User: The target is CspC, a cold shock-like protein from Pseudoalteromonas, or possibly one domain of it. The binder is a nanobody.

Target sequence: MFISGLVTNFNRAKEYGFMRQCDIQGGTLKTSGDDVFFHINNIDPLSLRYVNIGSVLHFEIIETDKGSKAINIFSPLQSSQQKTNNILFS

Starting nanobody: QVQLVESGGGLVQAGASLRLSCAASGSIDGDGIGVMGWYRQAPGKQRELVAAIIVRSGRANYADSVKGRFTISRDRAKNMVYLQMNSLKPEDTAVYYCNFLRLLSDYNYESWGQGTQVTVSS

Modelled complex:
């Protein structure tokens, strides 16, 4: 199941970052929950130009022994491409 | 600062193959995250991203319209990026542009080639 997350930290030299789950309620972005780790190798290369602190990305969570990790990450700004065609709301 | 030069375009018939090359004037490795891409622009259409590859890992993805027919690859040591285009169709006719994007801590660098024409006749 795909969810949205707001990028809160992005260490480009080490190629990882963190997101907080988010949703838009009444036109306002609301974040919740703990940080979710991501590595750039789990981001669709077609989306990388849109990834920065403050970006909203779509992803799936898996649980690992080190905590929650994001997989299958992509940007909705690539909405005419492959990933957003599979999201129920787009 | 990195300059990009494409080559390998031409006129071919539908069903043929072409291989595009993109030579970078400097290292495509380095600080930050390097992403090489191929874009294309057909007459009267918007430029579209066709394929992208993460330089360090080699992970790539493709637009739906070319998936299964096109393959992007890179040679980190030679600072080269390639686009193998198989089973070409007339709708693949476009100017193809090489792009280099480097994501740095404070800002991004982006470079574009001048483009190479690919024409596919029926």
């Amino acid at each position: 199941m795909f969810i949205s997350g707001l990028v809160t930290n992005f260490n480009r030299a080490k190629e990882y970052g963190f997101m907080r789950q988010c949703d838009i309620q009444g036109g306002t972005l609301k974040t919740s929950g703990d940080d979710v780790f991501f590595h750039i190798n789990n981001i669709d290369p077609l989306s990388l130009r849109y990834v920065n602190i403050g970006s909203v990305l779509h992803f799936e969570i898996i649980e690992t022994d080190k905590g929650s990790k994001a997989i299958n990450i992509f940007s909705p700004l690539q909405s005419s491409q492959q990933k957003t065609n599979n999201i129920l709301f787009s | 600062q990195v300059q990009l030069v494409e080559s390998g375009g031409g006129l071919v018939q539908a069903g043929a193959s072409l291989r595009l090359s993109c030579a970078a004037s400097g290292s495509i490795d380095g600080d930050g995250i390097g992403v090489m891409g191929w874009y294309r622009q057909a007459p009267g259409k918007q430029r579209e991203l066709v394929a992208a590859i993460i330089v360090r890992s080699g992970r790539a993805n493709y637009a739906d319209s070319v998936k299964g027919r096109f393959t992007i690859s890179r040679d980190r040591a030679k600072n080269m990026v390639y686009l193998q285009m198989n089973s070409l169709k007339p709708e693949d006719t476009a100017v193809y542009y090489c792009n280099f994007l480097r994501l740095l801590s404070d800002y991004n660098y982006e470079s574009w080639g001048q483009g190479t024409q690919v024409t596919v006749s029926s």

Where is the site?

Reply: Numbering each chain sequentially, without an antibody scheme, it spans the target's strand residues Phe10 and Glu15, loop residues Arg12, Ile43 and Asp44, and helical residues Ile40, Asn41, Asn42, Pro45, Leu46, Leu48, Arg49 and Gln81. All structures and binding effects here come from computation, not experiment.

User: Each step edits the best design so far and is compared with it. What does S57T do in CDR2, where Ser57 hydrogen-bonds to the target's Asn41?

Reply: It ranks worse. Thr57 only grazes Asn41, although the binder's Arg59 gains a hydrogen bond to the target's Ile40 backbone. The added methyl may keep the hydroxyl from lining up.

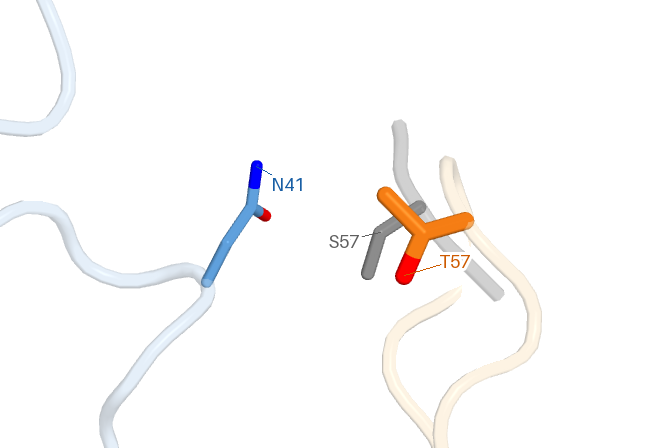
S57T beside the target's Asn41, with the old side chain gray, the new one orange and target residues blue. These views use one predicted model apiece and draw its polar contacts as dashes; some don't hold up in repeat predictions, and the text doesn't count them.

User: CDR3's Leu101 rests against the target's Arg49. How does L101W fare?

Reply: Predicted binding is greatly reduced, and the model cannot place the binder reliably. Tryptophan may be too large for a spot that leucine fits.

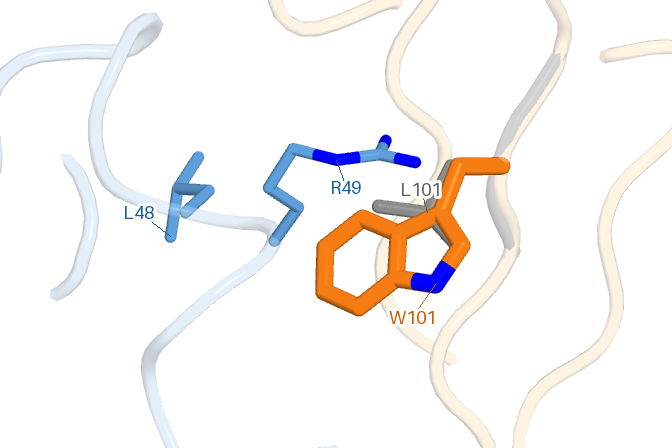
L101W laid onto the earlier pose, near the target's Leu48 and Arg49.

User: What about R59Y with D106Y? CDR2's Arg59 hydrogen-bonds to the target's Asn41 and Ile43 backbone and lies against Asn41 and Pro45. CDR3's Asp106 has no steady contact.

Reply: The pair ranks worse, with an uncertain pose. A rigid ring may fit poorly at position 59, but either edit could be responsible.

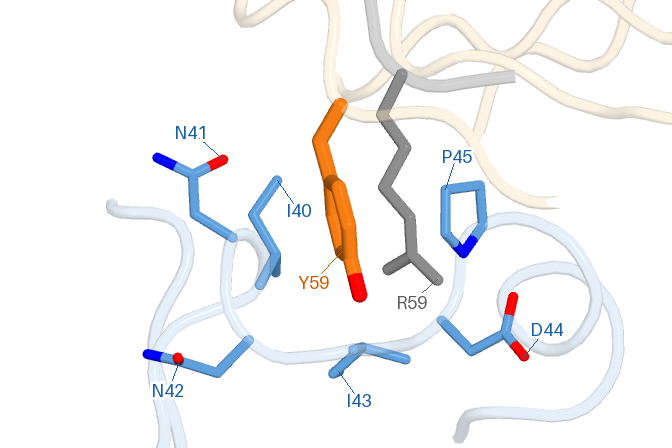
R59Y beside the target's Ile40 through Pro45.

User: CDR3's Leu103 leans on the target's Arg12. What happens with L103V?

Reply: Predicted affinity falls sharply, and no dependable pose emerges. Valine may be too short to reach the arginine.

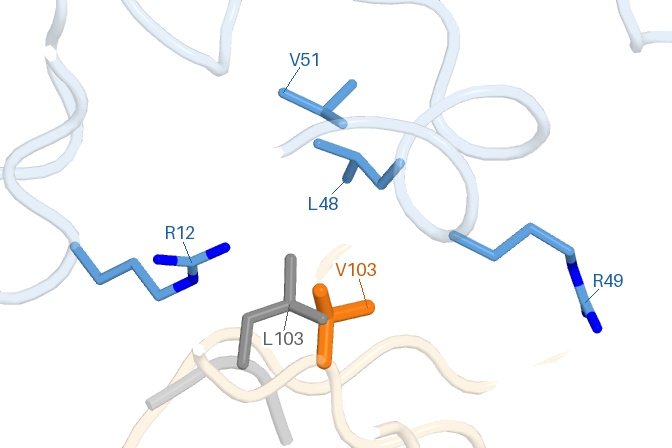
L103V with the target's Arg12, Leu48, Arg49 and Val51.

User: And L103F, at that same contact with Arg12?

Reply: The modelled interaction gets weaker, again without a reliable pose. Smaller and larger hydrophobic residues both lose, suggesting that leucine's shape matters.

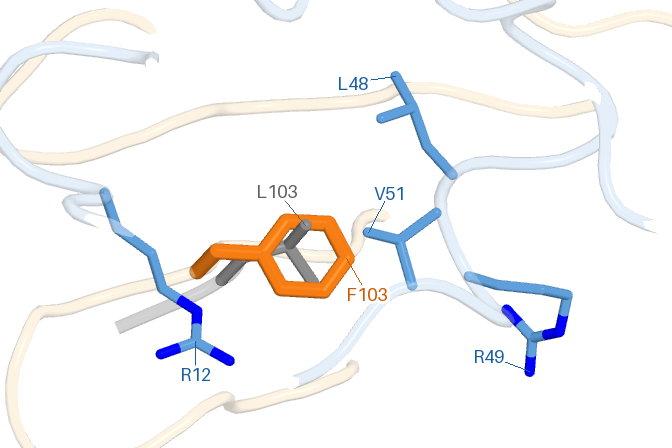
L103F with the target's Arg12, Leu48, Arg49 and Val51.

User: How does L101Q do, replacing the leucine against the target's Arg49?

Reply: It ranks far worse, and the binder's placement is uncertain. Taken with tryptophan, this suggests the position needs a nonpolar side chain of moderate size.

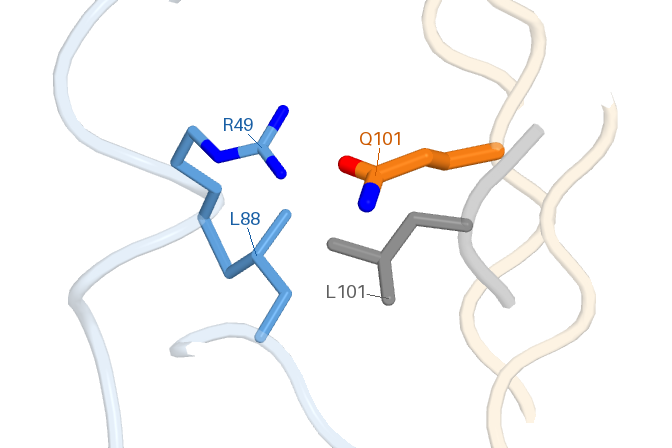
L101Q near the target's Arg49 and Leu88.

User: CDR3's Ser105 just brushes the target's Arg12. What does S105P do?

Reply: Predicted binding is improved, and the edit carries forward. Pro105 also only brushes Arg12, while the binder's Trp112 now meets the target's Phe89. Proline restricts the backbone, so it may steady the loop in a useful shape.

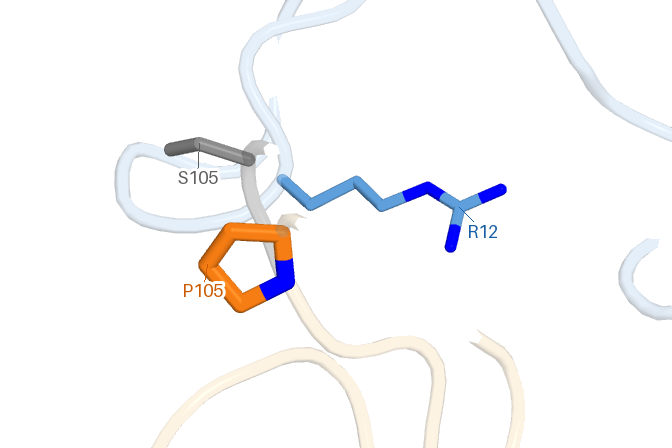
S105P beside the target's Arg12.

User: CDR3's Glu110 forms a salt bridge with the target's Arg49. What about E110Q?

Reply: Predicted affinity falls. Gln110 makes little contact with Arg49. Its size is similar, so the missing negative charge is the likely cause.

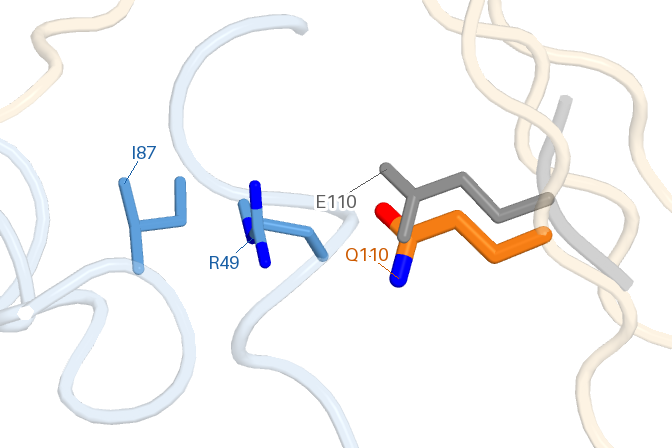
E110Q near the target's Arg49 and Ile87.

User: How about I53F in CDR2, where Ile53 hardly reaches the target's Pro45?

Reply: This ranks better and joins S105P in the best design so far. Phe53 is just as marginal against Pro45, so the contacts don't explain the gain.

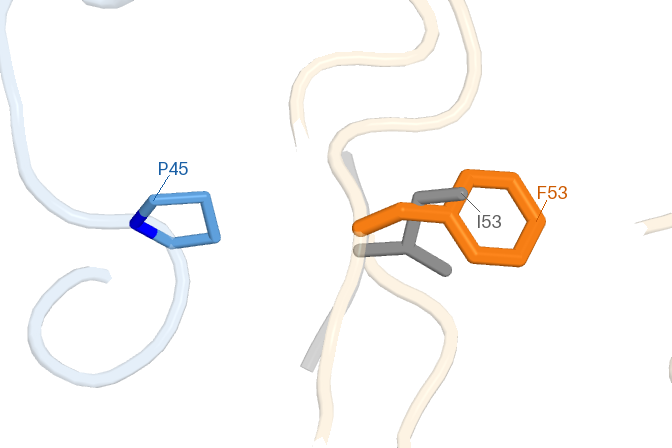
I53F near the target's Pro45.

User: What of I54V with N108D? CDR2's Ile54 sits against the target's Ile40, Pro45 and Leu48, and CDR3's Asn108 hydrogen-bonds to its Arg12.

Reply: The modelled interaction gets stronger, and both edits are kept. Val54 retains only Pro45, while Asp108 forms a salt bridge with Arg12. The binder's Arg59 gains a hydrogen bond to the target's Ile40 backbone and packing against Asn41. The binder's Arg56 and Leu103 lose packing against the target's Glu15 and Phe10, respectively. The new charge pair plausibly helps, but neither edit is tested alone.

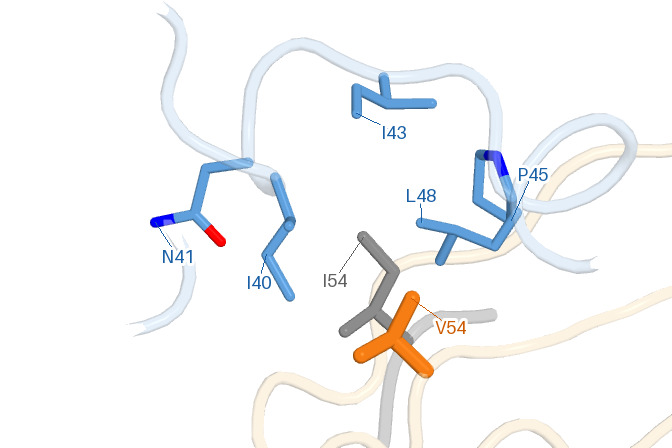
I54V with the target's Ile40, Pro45 and Leu48.

User: CDR1's Gly32 lightly touches the target's Glu15. What follows from G32R?

Reply: Predicted binding is much reduced. Arg32 forms no salt bridge with Glu15 and only skims the target's Ala13. The binder's Ala52 picks up the target's Leu46, but its Ile33 loses Phe10 and Arg12, and its Leu103 loses Arg12. A long, positive side chain may disturb the loop near that arginine.

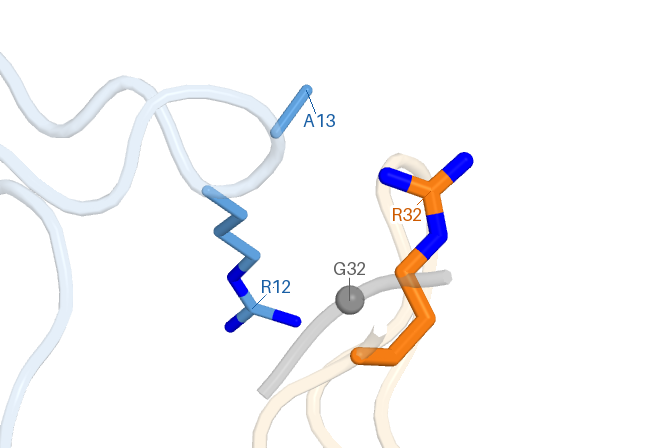
G32R near the target's Arg12 and Ala13.

User: And N99G, at the base of CDR3, where Asn99 scarcely contacts the target's Arg49?

Reply: It ranks far worse, with no trustworthy pose. So faint a contact doesn't explain that; glycine may loosen the loop's support.

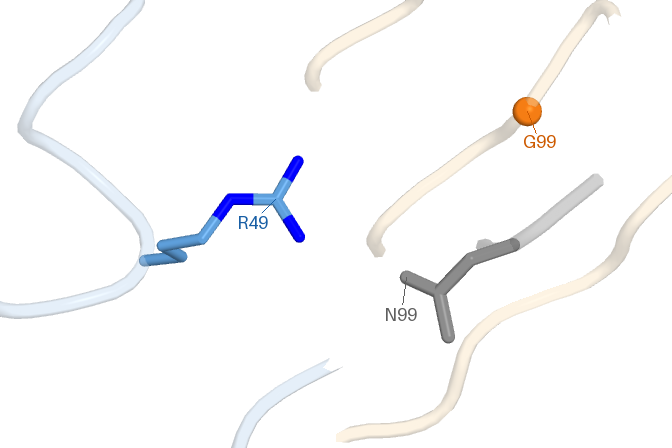
N99G near the target's Arg49.

User: CDR2's Asn61 hydrogen-bonds to the target's Asp44 and nestles against Asp44, Pro45 and Leu46. What does N61K do?

Reply: Predicted affinity falls steeply. Lys61 keeps all that packing and trades the hydrogen bond for a salt bridge with Asp44, so the contacts don't account for the loss. The short, neutral amide may simply fit better.

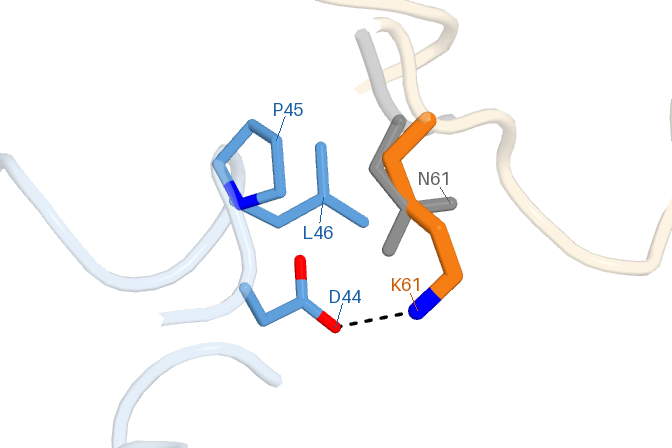
N61K against the target's Asp44, Pro45 and Leu46.

User: The binder's Arg59 now hydrogen-bonds to the target's Ile40, Asn41 and Ile43 backbone, and covers Asn41 and Pro45. How does R59S fare?

Reply: The modelled interaction gets much weaker. Ser59 has only a faint contact with Pro45, and is probably too small to supply either the packing or the bonds.

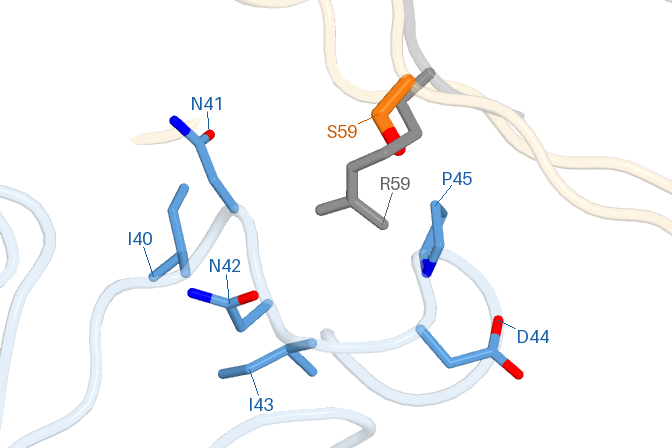
R59S beside the target's Ile40 through Pro45.

User: And R59I, replacing that same arginine?

Reply: Predicted binding is essentially unchanged, so arginine stays. Ile59 lies against Asn41 and Pro45 without the hydrogen bonds. The binder's Arg56 regains packing against the target's Glu15, while its Asn61 loses Leu46. Compared with serine, this suggests that covering the surface matters more than bonding to its backbone.

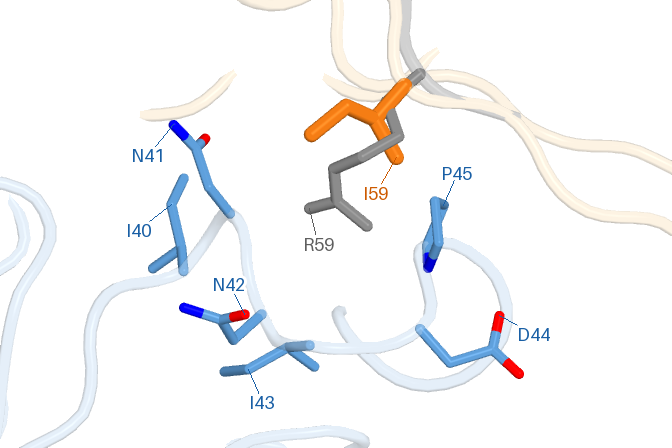
R59I beside the target's Ile40 through Pro45.

User: What does E110L do to the glutamate paired with the target's Arg49?

Reply: It ranks far worse. The binder adopts a different pose, with Leu110 against the target's Leu46. As with glutamine, the salt bridge is gone, and it may help hold the binder's orientation.

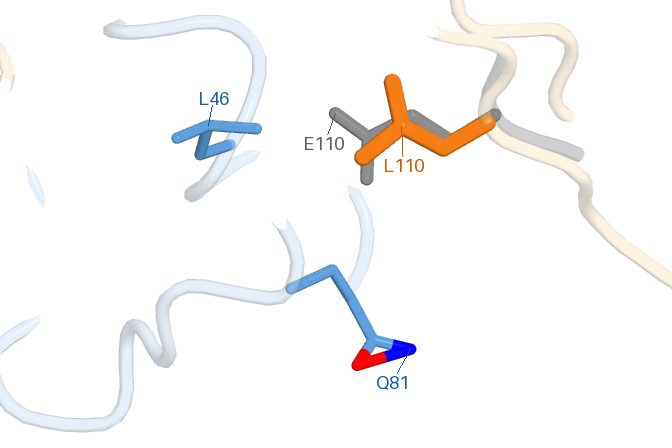
E110L near the target's Leu46 and Gln81, with the old binder laid onto the new pose.

User: CDR2's Ala52 sits against the target's Pro45. What about A52M?

Reply: Predicted affinity falls a long way, and the pose becomes uncertain. There is probably too little room for methionine.

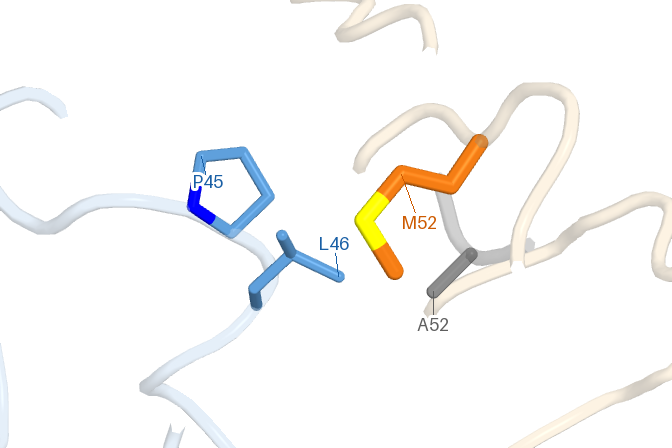
A52M near the target's Pro45 and Leu46.

User: Which design is best overall?

Reply: The one carrying I53F, I54V, S105P and N108D. It ranks far better than the start, and its interface is predicted with confidence.

Final nanobody: QVQLVESGGGLVQAGASLRLSCAASGSIDGDGIGVMGWYRQAPGKQRELVAAFVVRSGRANYADSVKGRFTISRDRAKNMVYLQMNSLKPEDTAVYYCNFLRLLPDYDYESWGQGTQVTVSS

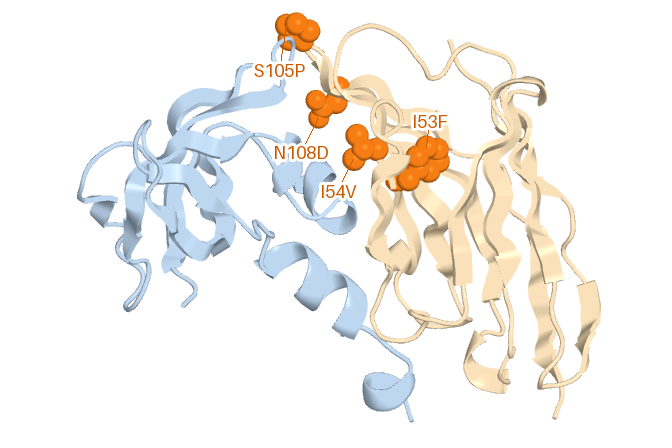
The final complex, target pale blue and binder pale orange, with side chains that differ from the start as orange spheres.

User: What does this target want from a binder?

Reply: The predictions favor an acid and a leucine at each of two target arginines: the binder's Asp108 and Leu103 at Arg12, and its Glu110 and Leu101 at Arg49. Asp108's own contribution remains unseparated from Val54's.

Around the target's Pro45, they favor a small residue at binder position 52, asparagine at 61, and enough side chain at 59 to cover Asn41 and Pro45, whether arginine or isoleucine. Pro105 and Phe53 help with little direct contact. The binder's Ile33, Val35 and Leu49 add hydrophobic packing, its Tyr39 bonds to the target's Arg49, and its Arg56 pairs with Glu15, though none of these is edited.

The predictions argue against replacing the leucines at 101 and 103, neutralizing Glu110, enlarging Gly32, Ala52 or Ser57, or shrinking Arg59 or Asn99. Lys61 shows that a new salt bridge does not guarantee better predicted binding.